# Swapping side chains on a minibinder for a bacterial acylphosphatase

The target is a bacterial acylphosphatase.

Target sequence: MDLERRQVFYSGRVQGVGFRYTTRKIANNYAVTGFVQNLPDGRVELNVEGTTEELQAFLQAIDERLANCIRSTAVDRRPPTGEFHTFRIRH

Starting binder: GSEELIEEIREKLESALERVKDKLKLSEEESEIAEKQLKILVEVAEEDPENALALIDEVFEDSDDPEEIAENLIDIAQDFYDRHVRELEEAAAQ

A model of the two together, with the target as the first chain:
């Protein structure tokens, strides 16, 4: 099994535009687990696990749907933990 | 104007609240919490009422389950509230 994990930070006008809700809605179309949350500095943080192919497709769908909100994206590969069972919004 | 949009938002949220109360048989305490969250969402929606309405409409299009609707509306309200608080903090720092 090729489980991978990505930690992603989105900058731009990304809070108060339905980013987290839209990301969870998109996640329902992919075999991914994890969470998305607003950070106090105005960014959105995403932690997501899945196969390479599912992660690539999921992240591309986010970029396409939310392109007008996102000014920059930082992606970091992290060790997978298998700790997530669903994809959820974290507060 | 924005007053018409705010009224439409309030009407849709009140309708959602009634569906939730009917389906889930909320306690008096749960109903008070839900009404408070509805008021907060209306207040924060004033900053961007067209976007708020579009998100609310999407929630109703995506689900007929009152519990899912309520969860999604709460998530949207919190998102708007987070931005509102951050903007107030930035204004206070000037």
């Amino acid at each position: 099994m090729d489980l991978e994990r990505r930690q992603v930070f989105y900058s731009g006008r990304v809070q108060g535009v339905g980013f987290r809700y839209t990301t969870r809605k998109i996640a329902n179309n992919y075999a991914v687990t994890g969470f998305v949350q607003n950070l106090p500095d105005g960014r959105v943080e995403l932690n997501v696990e899945g196969t390479t192919e599912e992660l690539q497709a999921f992240l591309q769908a986010i970029d396409e749907r939310l392109a007008n909100c996102i000014r920059s994206t930082a992606v970091d590969r992290r060790p997978p933990t298998g700790e997530f069972h669903t994809f959820r919004i974290r507060h | 104007g924005s007053e018409e949009l705010i009224e439409e938002i309030r009407e849709k949220l009140e309708s959602a609240l009634e569906r939730v109360k009917d389906k889930l048989k909320l306690s008096e305490e749960e109903s008070e919490i839900a009404e408070k969250q509805l008021k907060i969402l209306v207040e924060v929606a004033e900053e961007d009422p067209e976007n708020a309405l579009a998100l609310i409409d999407e929630v109703f299009e995506d689900s007929d389950d009152p519990e899912e609707i309520a969860e999604n509306l709460i998530d949207i309200a919190q998102d708007f509230y987070d931005r509102h608080v951050r903007e107030l903090e930035e204004a206070a720092a000037q």

Every structure here is computed, and every verdict on binding comes from those models rather than from measurement.

## 1. What do D79F and D82Q do to the starting binder?

Prediction: The pair is expected to be severely damaging, leaving no reliable binding pose. On the binder's fourth helix, D79 hydrogen-bonds to target N38 and the backbone of target loop G16–G18, while D82 pairs with target R20 and also bonds to N38. Phenylalanine cannot make those bonds and glutamine has no charge, so either swap could be responsible. The starting design remains the current lead.

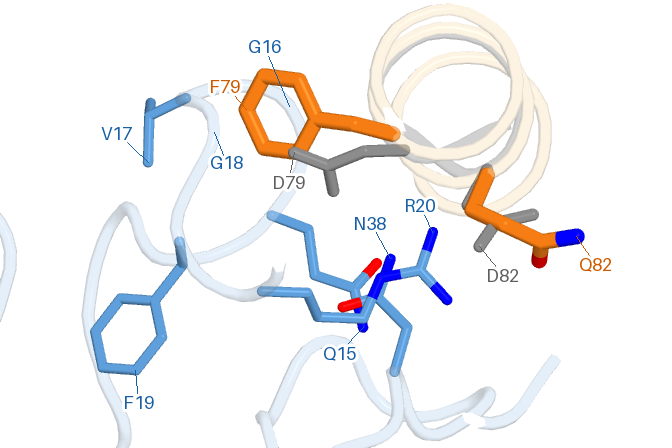
D79F and D82Q beside target G16–G18, R20 and N38, with old side chains gray, new ones orange and target residues blue. Dashes in these pictures mark polar contacts in a single prediction; the text counts only contacts that most of the models share.

## 2. How does the binder fare with G1S and L24E?

Prediction: These swaps are predicted to be advantageous, and both carry forward. Neither the chain's first residue nor position 24, in the first helix, holds a steady contact with the target before or after, so contacts do not explain the gain.

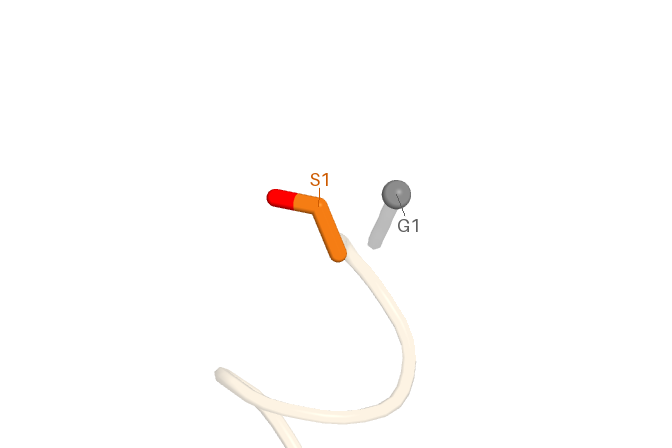
G1S, with no target residue close enough to draw.

## 3. What happens with R83M?

Prediction: Methionine destabilizes the modelled complex and is dropped. Like R83, it lies against target Q15 and G16, but it loses the hydrogen bond to the G16 backbone. That suggests arginine's polar tip matters here, beyond the packing of its stem.

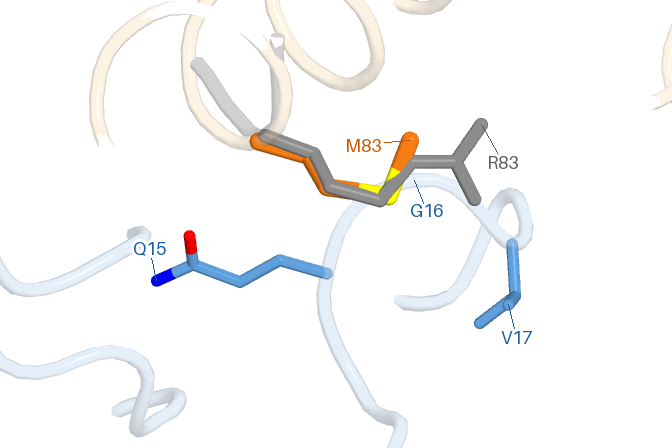
R83M beside target Q15, G16 and V17.

## 4. What comes of I33E with I40F?

Prediction: The pair is predicted to stabilize the complex and joins the current lead. Both positions are in the binder's second helix, with no lasting target contact in either version. An effect on the binder's own fold is possible, but unproven.

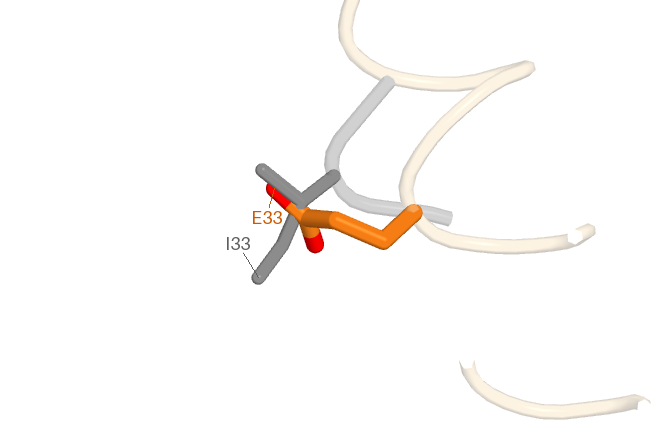
I33E, with no target residue in drawing range.

## 5. How do D82T and R83N play out?

Prediction: They are expected to be very damaging, and neither is kept. T82 rests against target N38 but gives up aspartate's hydrogen bond to it and the salt bridge to target R20. N83 still meets target Q15 and G16 without bonding to the backbone. Packing alone seems a poor substitute for these polar links.

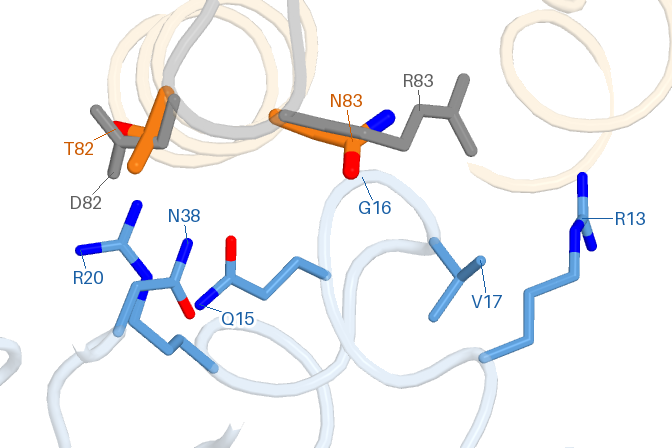
D82T and R83N near target Q15, G16, R20 and N38.

## 6. What is the effect of E58Q and Q78R?

Prediction: This combination is predicted to destabilize the complex, so the current lead stands. E58, in the binder's third helix, lies against target Y21 and forms salt bridges with target K25 and R65; neutral Q58 only grazes Y21 and K25. Meanwhile, R78 keeps glutamine's packing against target H91 but loses its hydrogen bond. Either loss could matter.

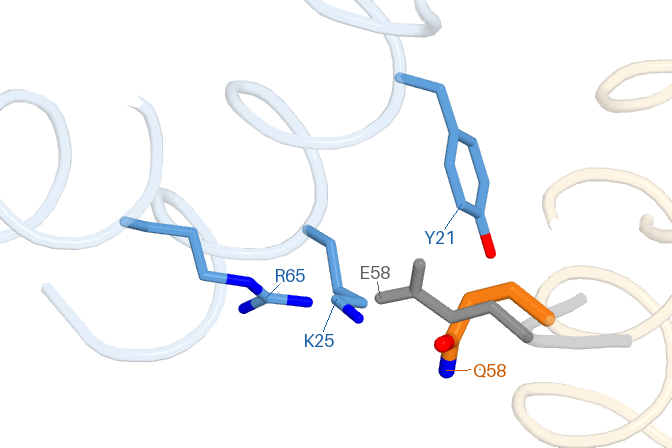
E58Q beside target Y21, K25 and R65.

## 7. What about Q78R alongside D48N?

Prediction: The pairing is strongly damaging in the model and is discarded. R78 again lacks the bond to target H91, and binder R83 loses its bond to the target G16 backbone. Loop position 48 has no steady contact in either version, although D48 paired with target R13 in the starting design. Both swaps make the binder more positive, which may suit this arginine-rich site poorly.

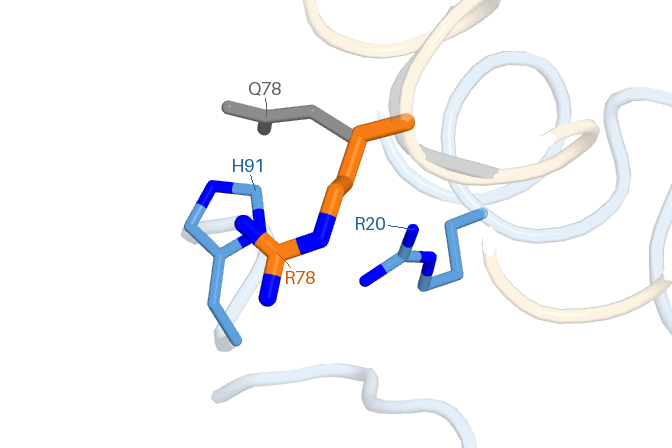
Q78R near target R20 and H91.

## 8. Where do E58H and D75K take the design?

Prediction: They are predicted to destabilize the complex sharply, with no dependable pose, and are left behind. Besides removing E58's salt bridges, the trial replaces D75, which pairs with target R24, rests on target I89 and bonds to target H91. Lysine would put a positive charge near R24, so repulsion plausibly compounds the lost attraction.

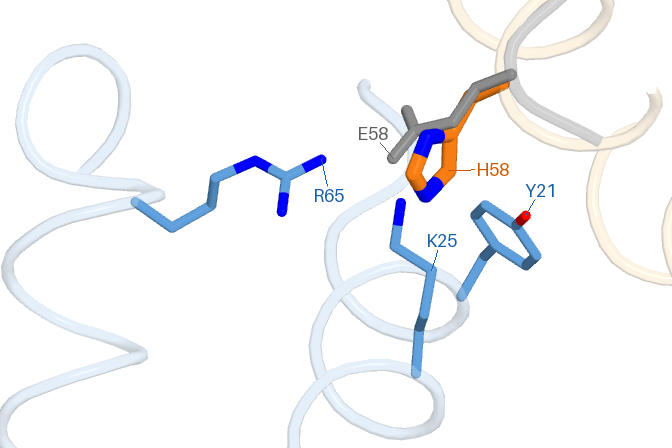
E58H with target Y21, K25 and R65.

## 9. How does E58N with D82E compare?

Prediction: The result is expected to be damaging, and the current lead stays. E82 preserves the links to target R20 and N38, and binder D62 gains packing against target K25. N58, however, loses the salt bridges and only brushes target Y21 and K25. That makes position 58 the likelier cause, though it is not tested alone.

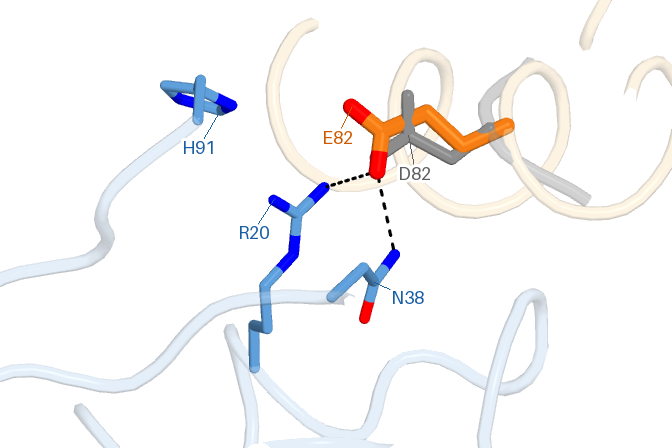
D82E beside target R20, N38 and H91.

## 10. What follows from D79N and R86I?

Prediction: The swaps are predicted to be highly damaging; no convincing pose emerges, and neither is retained. Asparagine resembles D79 in size but lacks the charge that suits the backbone NH groups of target G16–G18. Isoleucine cannot reproduce R86's hydrogen bond to target Q15. Their separate effects are unknown.

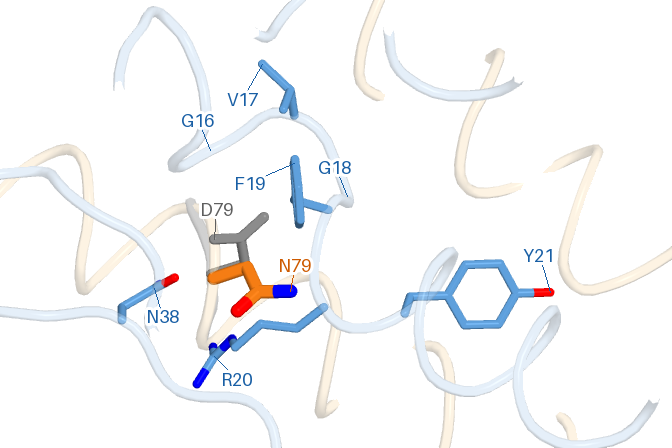
D79N beside the target's G16–Y21 stretch and N38.

## 11. What do V20L, D22E and A70Y change?

Prediction: Together they stabilize the computed complex, and all carry forward. Positions 20 and 22, in the first helix, and 70, in the fourth, make no steady target contact before or after. Binder I76 even loses its packing against target Y21, so the contacts leave this gain unexplained.

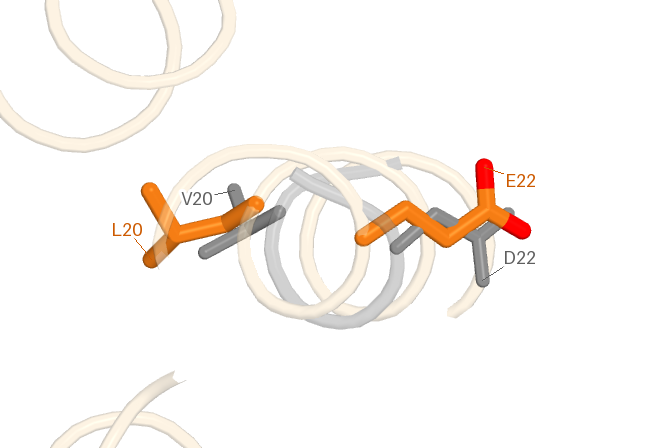
V20L and D22E, with no target residue near enough to show.

## 12. How does the complex respond to V42A and S63T?

Prediction: The pair is predicted to be tolerated, with essentially no change, and is not adopted. Neither position 42, in the second helix, nor loop position 63 engages the target steadily. Binder I76 regains its contact with target Y21 to no evident benefit.

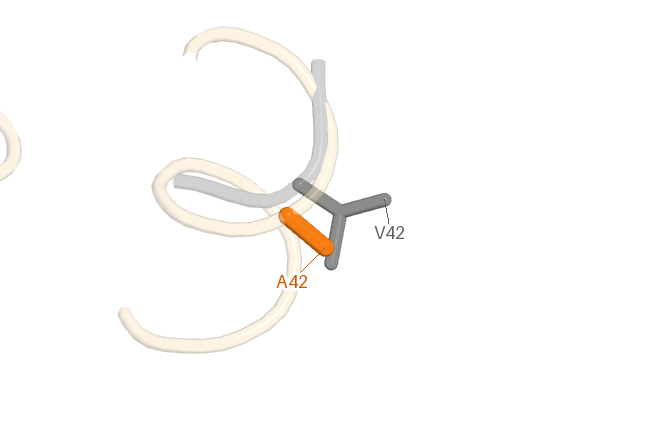
V42A, with no target residue close enough to appear.

## 13. What happens when F80L accompanies D82E?

Prediction: This pair is expected to be advantageous and enters the current lead. L80 sits against target G16 as phenylalanine did. E82 keeps the R20 salt bridge and N38 hydrogen bond on the target, though not the packing against N38. Elsewhere, binder D62 and I76 settle against target K25 and Y21 respectively. This trial alone cannot divide the credit.

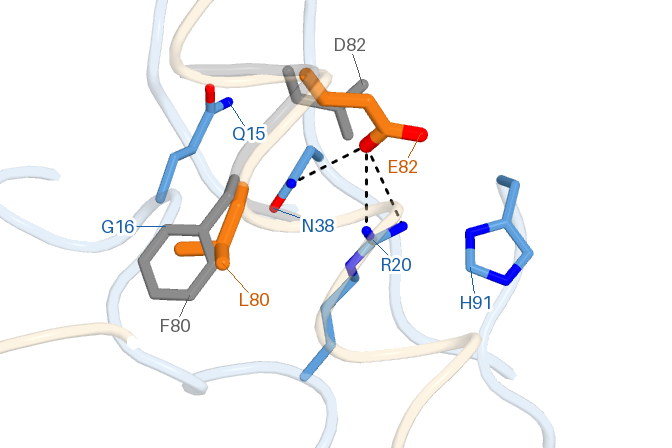
F80L and D82E near target Q15, G16, R20 and N38.

## 14. What is the outcome of E58M, D75Q and L80M?

Prediction: The set is predicted to destabilize the complex severely, leaving no trustworthy pose, and is rejected. M58 cannot form salt bridges with target K25 and R65. Q75 removes the acid bonded to target H91, while M80 alters the side chain against target G16. Lost negative charge is a reasonable suspect, as in trial 8.

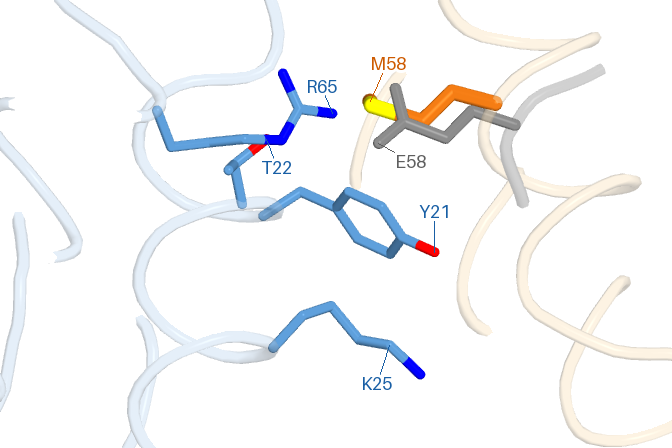
E58M beside target Y21, T22, K25 and R65.

## 15. How do D62N and E82R affect the interface?

Prediction: They are very damaging to the modelled complex and are not kept. N62 loses aspartate's hydrogen bond to target Y21 and salt bridge to target K25. R82 loses the pairing with target R20, which it would tend to repel, and hardly reaches target N38. The pose also shifts, breaking contacts from binder D48, N51 and L55 to target R13, G16 and V17 respectively.

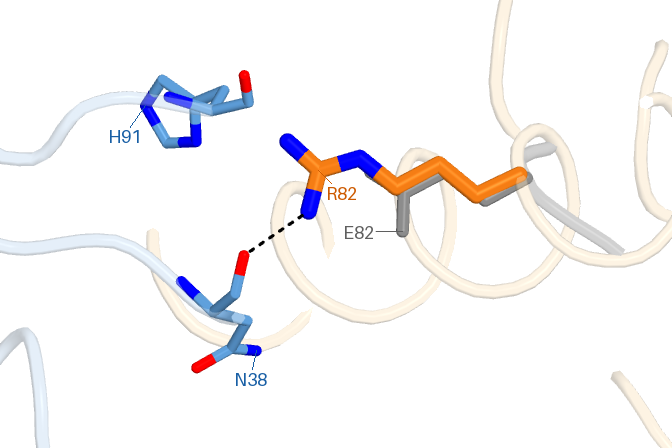
E82R near target N38 and H91.

## 16. What does E82D do on its own?

Prediction: Returning to aspartate is predicted to be advantageous, and the swap stays. The shorter acid keeps the bonds to target R20 and N38 and restores packing against N38, suggesting a snugger fit. This design differs from the one made in trial 11 only by F80L, so leucine earns credit for the predicted gain between them.

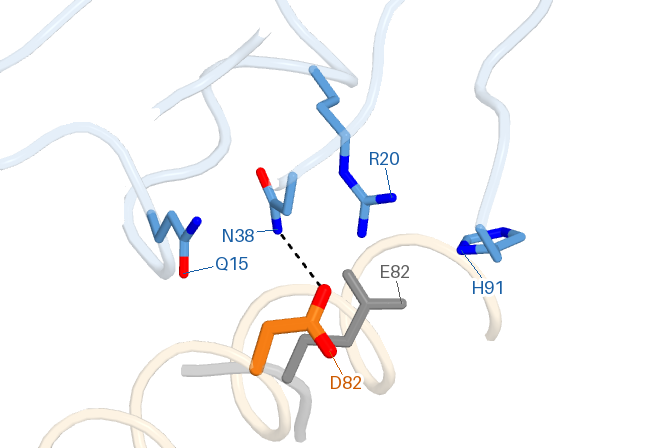
E82D beside target Q15, R20, N38 and H91.

## 17. What do I76L and R86E bring?

Prediction: The pair is expected to destabilize the complex greatly and is set aside. L76 still lies against target Y21. In the current lead, R86 bonds to the target P40 backbone and packs against P40 and G42; E86 scarcely reaches P40 and may be repelled by nearby target D41. Binder D79 gains backbone bonds to target F19 and R20, but binder N51 and L55 lose their hold on target G16–G18.

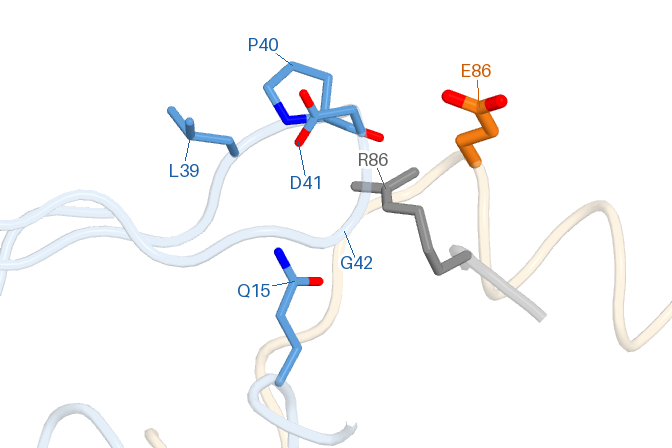
R86E near target Q15 and L39–G42.

## What does this target want from a binder?

The best design comes from trial 16 and is predicted to be far better than the start. It carries G1S, V20L, D22E, L24E, I33E, I40F, A70Y and F80L, of which only the last steadily contacts the target.

Final binder: SSEELIEEIREKLESALERLKEKEKLSEEESEEAEKQLKFLVEVAEEDPENALALIDEVFEDSDDPEEIYENLIDIAQDLYDRHVRELEEAAAQ

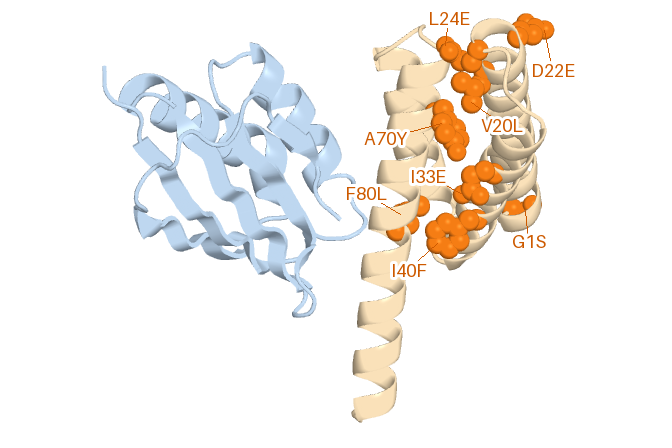
The whole final complex, with the target pale blue, the binder pale orange and side chains that differ from the start as orange spheres.

The predictions favor acidic side chains on the binder's third and fourth helices. D79 holds the target's G16–G18 backbone, E58 pairs with target K25 and R65, D62 with K25, D75 with R24, and D82 with R20. Aspartate does better than glutamate at 82; evidence for the other acids comes from combined swaps.

Around them, the models favor leucine over phenylalanine at 80, against target G16, and keep binder L55 on target V17 and G18, with V59 and I76 on target Y21. Polar partners complete the interface: binder N51 for target G16, N72 for R24, Q78 for H91, R83 for Q15 and G16, and R86 for P40.

Avoid neutralizing or reversing the interface acids, or replacing R83 and R86, since every variant that does so is predicted to fare worse. Positions outside the interface are worth exploring, though contacts do not explain their predicted gains.